Mutational Analysis of a Minibinder Designed Against CopI

The target is the copper-resistant cuproprotein CopI from Gammaproteobacteria.

Target sequence: MIKKTLLVIALTFTVTTAFAHSMDHSKMDHGAMPMDHSQMMGMEGMSDVGMPAPGAKANKVVHVILSDDMKITFKKDVTIEPNDVVQFVVMNTGKIDHEFSIGSAVEQLKHREMMRQMGNHEHDSGSTVTVKPGKTKELLWHFQGDNKVEFACNIPGHAEAGMVKSIEL

Starting minibinder sequence: NMMIMNQRMMIRRMERALRDATEDELYQLFWIAFRFLLYLERRVRRTRNPEIRRLYRRLQRLLEEIKRRLLRLRRQRQQ

Predicted starting complex, target first:
């Protein structure tokens, strides 16, 4: 049950950071330091190309198809621009598991290598969702930093078979 | 600065969570720590701030410990 572990860690960060913008941070726990809510939430999935934006209002929506022919398809021509907050709605139309991960090319390469070592355990995060056949998941991303972005399925073999989509903002 | 203090606090909370972590919690901690390590690795190269280098090494040690526990648990299940 991955959700409970995420909730515990996120709750711990939330207790120290989620009250940031208008709160009295002195009531969190002893030794707690003031934290910017957006900085703390972003650290969980930080990347050279941005950060997760859970709870933020998206200014663009991108529908993504993951398919067994090893393609990541954006259904419409939506131009993503620097500083956009994009809601990705990610559907797996295939019969096997696929992943949708956001990062730089270097981050994605290292993520793929680590998955070969650690296995294909589902590890949804602010930058990554595993989507089972016929299911849909969402990911909310604030684009900032480097403008060369790679979307990938890092399940072993899939990116090597072409399951990568690159854009430049 | 505030960012470094927040990052230190996050690492410390992950270290404490290891004490009672289930296998599923260890996988979650691993992937959060791994992505965080990639971020700090870039910052270590861009800046010469010794505090950031210390955080990076601390996070490396955390990641190695989580990995060792997960591999040990995987071997136990195969028996």
């Amino acid at each position: 049950m991955i959700k409970k572990t995420l909730l515990v860690i996120a709750l711990t960060f939330t207790v120290t950071t989620a009250f940031a913008h208008s709160m009295d941070h002195s009531k969190m726990d002893h030794g707690a330091m003031p934290m910017d809510h957006s900085q703390m939430m972003g650290m969980e999935g930080m990347s050279d190309v941005g950060m997760p934006a859970p709870g933020a209002k998206a200014n663009k929506v991108v529908h993504v198809i993951l398919s067994d022919d090893m393609k990541i398809t954006f259904k419409k021509d939506v131009t993503i621009e620097p500083n956009d907050v994009v809601q990705f709605v990610v559907m797996n139309t295939g019969k096997i598991d696929h992943e949708f991960s956001i990062g730089s090319a270097v981050e994605q390469l290292k993520h793929r290598e680590m998955m070969r070592q650690m296995g294909n355990h589902e590890h949804d995060s602010g930058s990554t969702v595993t989507v089972k056949p016929g299911k849909t998941k969402e990911l909310l991303w604030h684009f900032q930093g480097d403008n060369k972005v790679e979307f990938a399925c890092n399940i072993p073999g899939h990116a090597e078979a072409g399951m990568v989509k690159s854009i430049e903002l | 600065n505030m960012m470094i203090m927040n990052q230190r606090m996050m690492i410390r909370r992950m270290e404490r969570a290891l004490r009672d972590a289930t296998e599923d919690e260890l996988y979650q901690l691993f992937w959060i720590a791994f992505r965080f390590l990639l971020y700090l690795e870039r910052r270590v190269r861009r800046t010469r701030n010794p505090e950031i280098r210390r955080l990076y090494r601390r996070l490396q040690r955390l990641l190695e410990e989580i990995k060792r526990r997960l591999l040990r648990l995987r071997r136990q299940r195969q028996q």

Every structure described here, like every gain, loss or lack of change, comes from computation rather than measurement.

The first variant, I32V+R35M, is predicted to be deleterious relative to the starting design. In the binder's second helix, R35 hydrogen-bonds to target H111, S127 and the I102 backbone, whereas methionine only rests against H111. Binder residue 32 moves from target E44 to M40 as the pose shifts. The lost hydrogen bonds are a plausible cause, although neither mutation is tested alone.

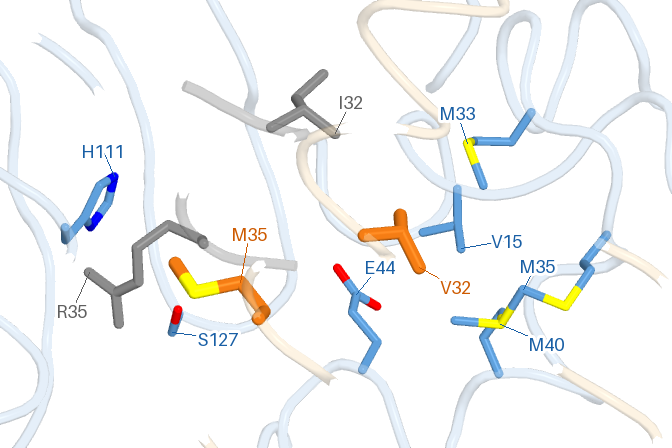
I32V+R35M, with old side chains in gray, new ones in orange and target residues, including M40, E44, H111 and S127, in blue. Dashes in these pictures mark polar contacts in a single prediction; some don't hold up in repeat predictions, and the text doesn't count them.

With M14Y, the modelled interaction gets stronger, and this variant becomes the current lead. The methionine, in the binder's first helix, has no stable partner, while tyrosine lies against target E44 and hydrogen-bonds to it. The gain may come from this contact or from the accompanying shift in pose.

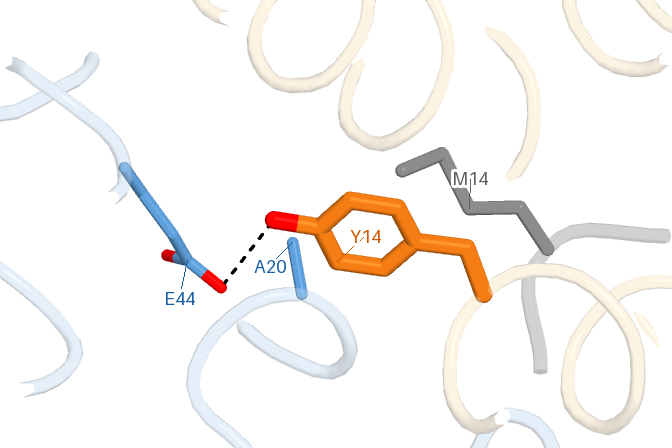
M14Y with target A20 and E44.

E25Q is predicted to be neutral and is not kept. The glutamate, in the second helix, makes no lasting contact, and glutamine only grazes target V15, so the charge here seems to matter little.

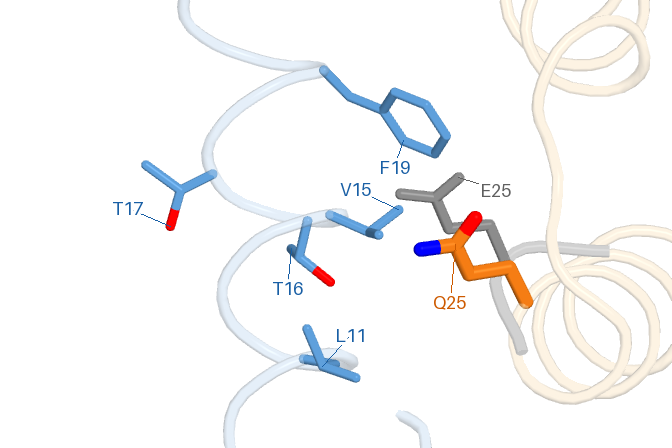
E25Q with target L11, V15, T16, T17 and F19.

R16N+E41D leaves the modelled interaction about the same, and the current lead stands. Binder position 16 has no consistent contact in either form, and shortening binder E41 to aspartate gives up only a glancing touch with target K110.

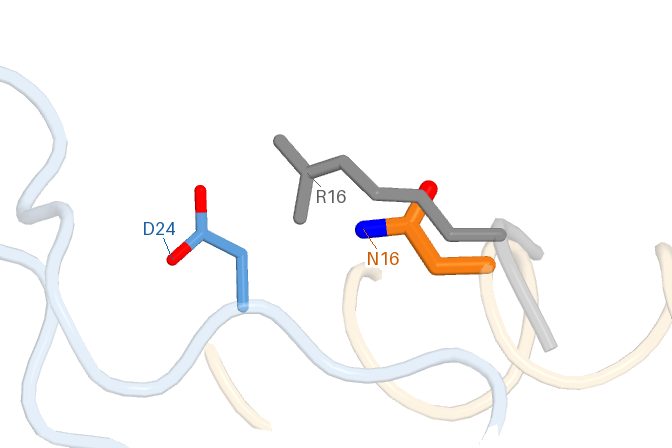
R16N with target D24.

E23D+L38P gives a predicted loss. Binder position 23 stays unengaged, while L38 lies against target K110 and its replacement meets target E107 in a shifted pose. Proline lacks the backbone amide hydrogen that helical bonding requires, so distortion of the second helix is a reasonable, though unisolated, explanation.

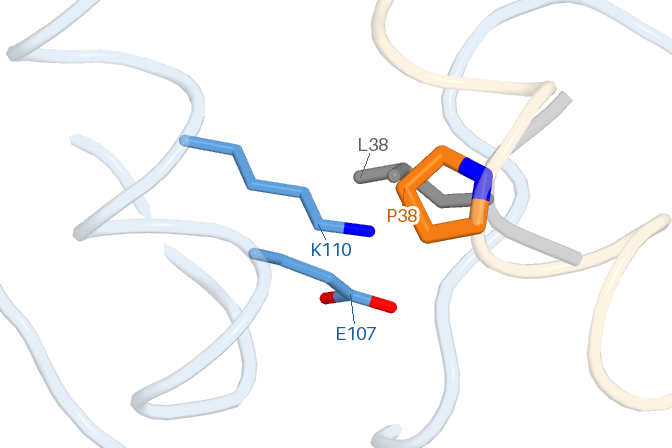
L38P with target E107 and K110, the old binder laid onto the new pose.

R16K brings no appreciable predicted change. Lysine preserves the positive charge and, like arginine and asparagine at this first-helix site, finds no regular partner on CopI.

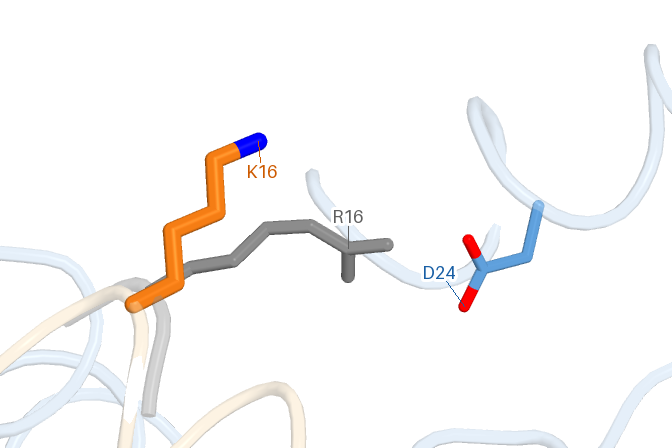
R16K with target D24.

Q28E+F30L is neutral in the prediction and is set aside. Binder residue 28 exchanges contact with target F19 for a hydrogen bond to target S22. Leucine at binder position 30 touches target M114 and M118, as phenylalanine does, suggesting that an aliphatic group can also serve against these methionines, although the two mutations could offset each other.

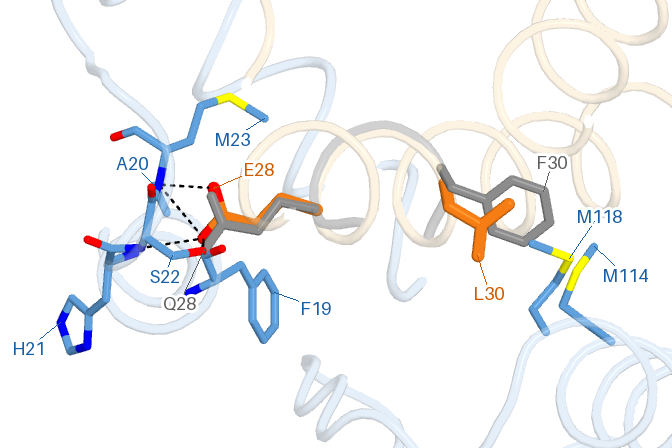
Q28E+F30L with target residues including F19, S22, M114 and M118, the old binder laid onto the new pose.

For N6Y+Y14M, the modelled interaction roughly matches that of the current lead, which is retained. In the first helix, N6 touches target M35 and M43, and the larger tyrosine also reaches target M23 and M28. Restoring binder M14 removes the hydrogen bond to target E44 and leaves a faint contact with target F19. A gain at one site may balance a loss at the other.

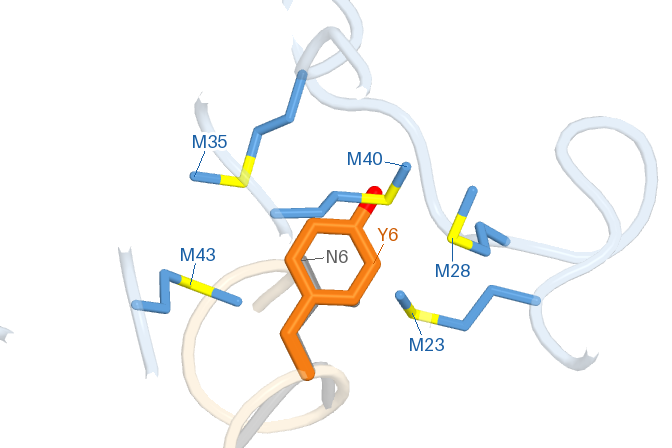
N6Y with target M23, M28, M35, M40 and M43, the old binder laid onto the new pose.

R13M+F34V produces a large predicted loss, and the binder adopts a different pose. Its R13 hydrogen-bonds to target H25 and contacts target M40, and methionine does neither. On the second helix, F34 spans target K110 and M114, whereas the smaller valine reaches only M114. Either mutation could be responsible on this evidence.

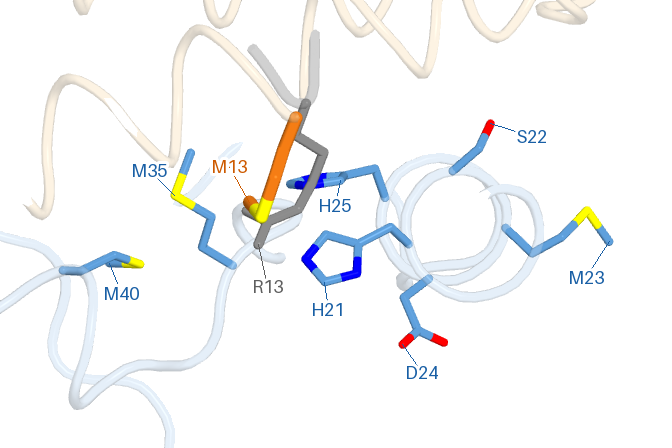
R13M with target residues including H25, M35 and M40.

M9H has essentially no predicted effect and is not carried forward. In the current lead, this first-helix methionine has no persistent contact. Histidine settles against target M33, but that contact apparently adds little.

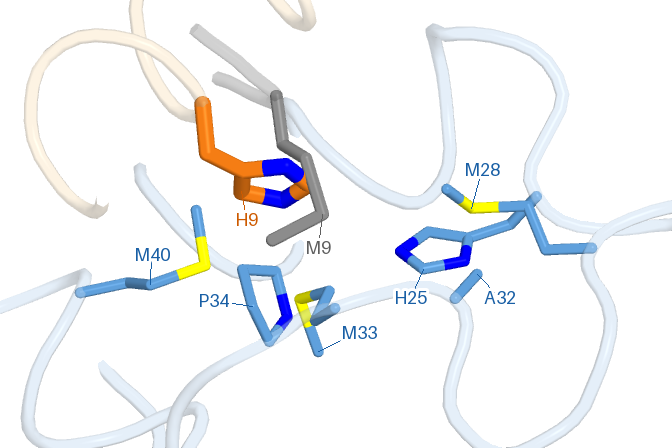
M9H with target residues including M28, M33 and M40.

R13Q+R16E is predicted to be neutral, leaving the current lead in place. Glutamine loses the hydrogen bond to target H25 and only brushes target M28 and M40, while binder position 16 remains free. The contacts of binder R13 thus look dispensable, which points to F34V as the likelier source of the loss in R13M+F34V.

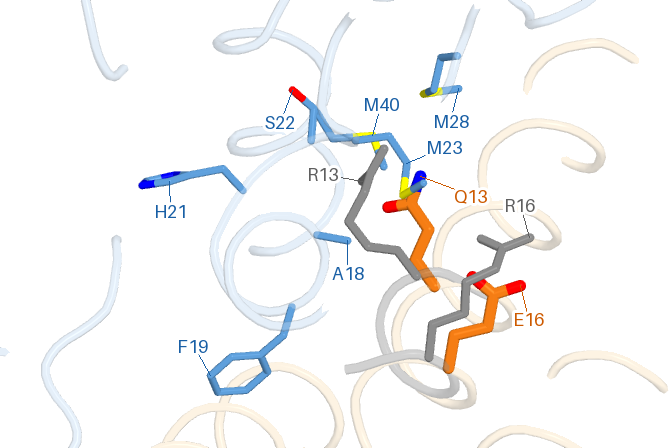
R13Q+R16E with target residues including M23, M28 and M40.

With F34D, the modelled interaction gets much weaker. Aspartate forms a salt bridge with target K110 but gives up the ring's packing against K110 and M114. The pose shifts, and binder W31 loses target M118 while binder R35 loses its hydrogen bond to target H111. A charge pair apparently cannot replace a broad nonpolar surface, which suits both methionine and the hydrocarbon stem of lysine.

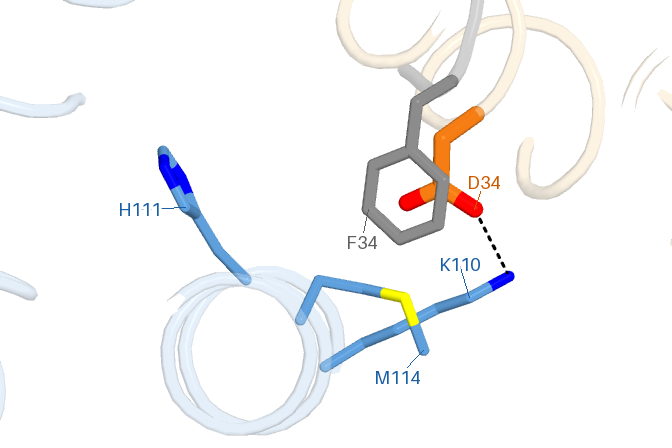
F34D with target K110, H111 and M114.

N6Y+W31F is predicted to be beneficial, and both mutations enter the current lead. Each site keeps its partners: target M35 and M43 for binder residue 6, and target H111, M114, M115, M118 and H123 for binder residue 31, in the second helix. In the adjusted pose, binder Q28 gains a hydrogen bond to the target D124 backbone, and binder R35 packs against target H111. The smaller ring may let the helix seat better, but its contribution cannot be separated from that of N6Y.

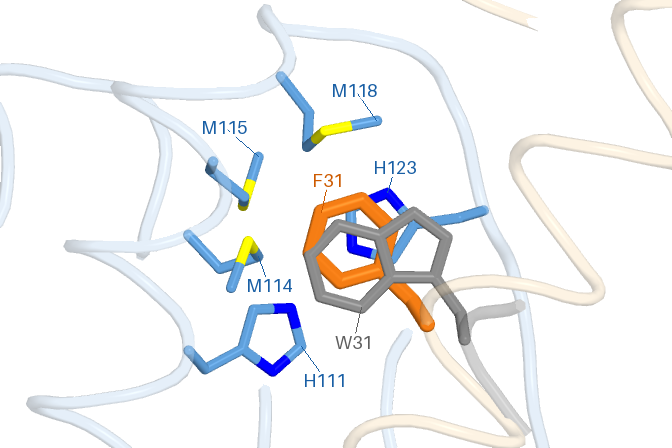
W31F with target H111, M114, M115, M118 and H123.

A large predicted loss follows from F31S+L38Y. Serine retains target M114 and H123 but no longer reaches H111, M115 or M118, while tyrosine at binder position 38 adds target V106 to the contact with K110. New polar contacts elsewhere do not make up the difference. Underfilling the target's methionine and histidine cluster is the probable cause, though the bulkier tyrosine may contribute.

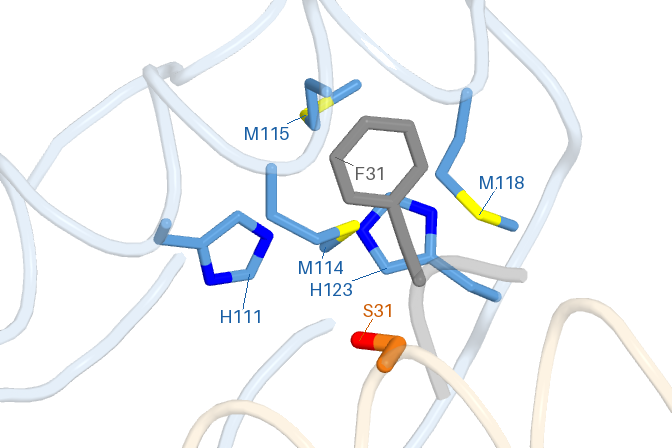
F31S with target H111, M114, M115, M118 and H123.

Y14V+R42D yields a predicted gain and becomes the current lead. The local contacts do not explain it. Valine gives up the contact with target E44, and binder residue 42, in the second helix, trades salt bridges with target D48 and E107 for a like charge near D48. The benefit may instead come from the shifted pose, in which binder Y27 hydrogen-bonds to the backbone of target G119 and H121, and binder M9 meets target M40.

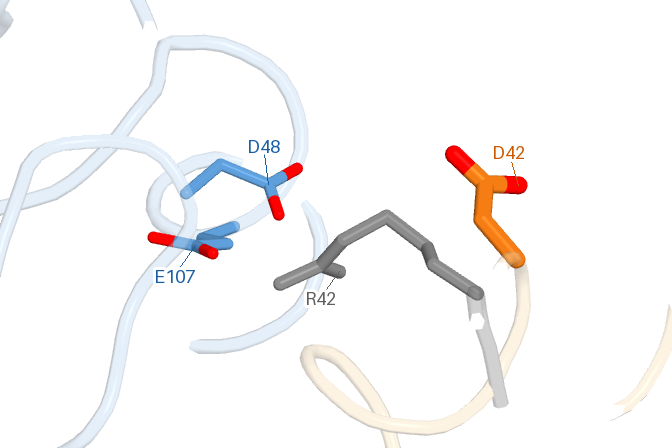
R42D with target D48 and E107.

F31V+K67N is predicted to be strongly deleterious. In the current lead, F31 fills the methionine and histidine cluster, while K67, in the third helix, lies along target M114 and M118 and hydrogen-bonds to target Q117. The variant cannot be placed reliably on CopI, so its contacts are unknown. Shortening both side chains plausibly removes too much from the same patch.

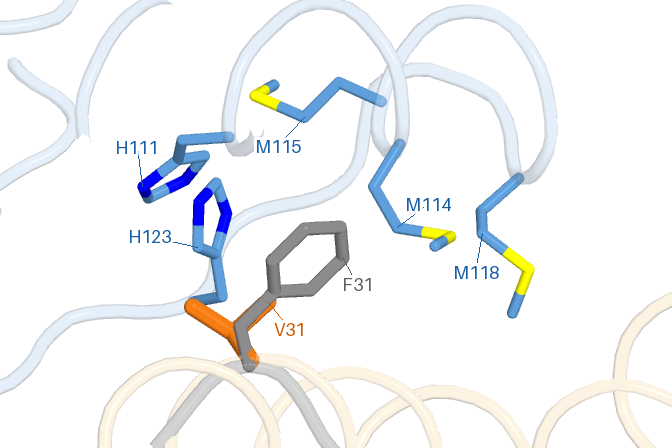
F31V with target H111, M114, M115, M118 and H123, the variant laid onto the earlier design's pose.

F30Y makes the modelled interaction weaker. The ring still contacts target M114 and M118, but the pose shifts. Binder Y27 loses both backbone hydrogen bonds and its contact with target H123, gaining a bond to the target H121 side chain instead. Since leucine appears tolerated at position 30 in an earlier background, the difficulty may be the added hydroxyl in a nonpolar setting.

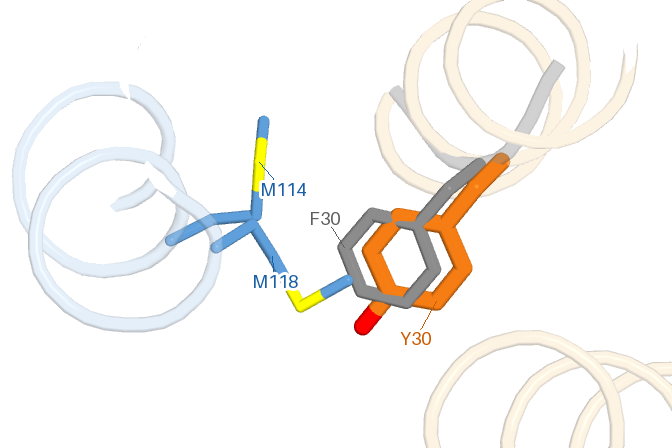
F30Y with target M114 and M118.

The best design overall is therefore the one produced by Y14V+R42D, which differs from the start by N6Y+M14V+W31F+R42D. It shows a large predicted gain over the starting design, and its interface is modelled with confidence.

Final sequence: NMMIMYQRMMIRRVERALRDATEDELYQLFFIAFRFLLYLEDRVRRTRNPEIRRLYRRLQRLLEEIKRRLLRLRRQRQQ

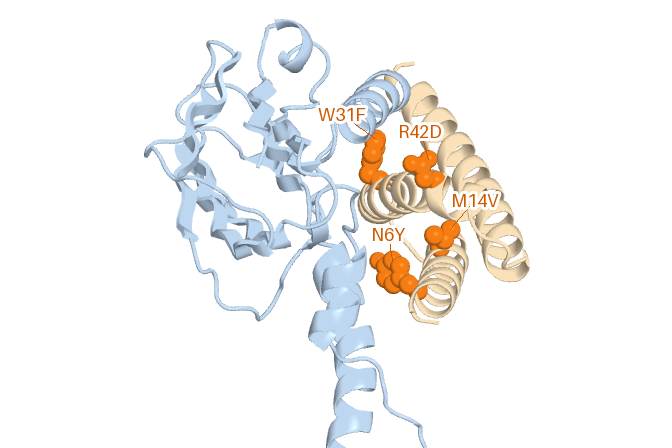
The whole final complex, with the target in pale blue, the binder in pale orange and side chains that differ from the start as orange spheres.

Taken together, the predictions favor a binder whose second helix presents a nonpolar face to the target helix bearing K110, H111, M114, M115 and M118. Binder positions 31 and 34 do best with aromatic rings, both phenylalanine in the final design, and position 30 suits phenylalanine or perhaps leucine. From the third helix, K67, L70 and L71 add cover over target M118. Hydrogen bonds border this core, from binder R35 to target S101, I102 and H111, and from binder Y27 and Q28 to the backbone of the target loop between G119 and D124. Arginine at 35 and tyrosine at 27 seem worth keeping, although no single mutation establishes their value.

The predictions disfavor aspartate at binder position 34 and tyrosine at 30. Paired mutations also argue, less directly, against small side chains at 31, valine at 34, methionine at 35 and proline at 38. Positions 9, 16 and 25 tolerate the substitutions tried. An added salt bridge is no guarantee of a predicted gain on this target, and a mutation is better judged by whether the aromatic core and its neighboring hydrogen bonds stay in place.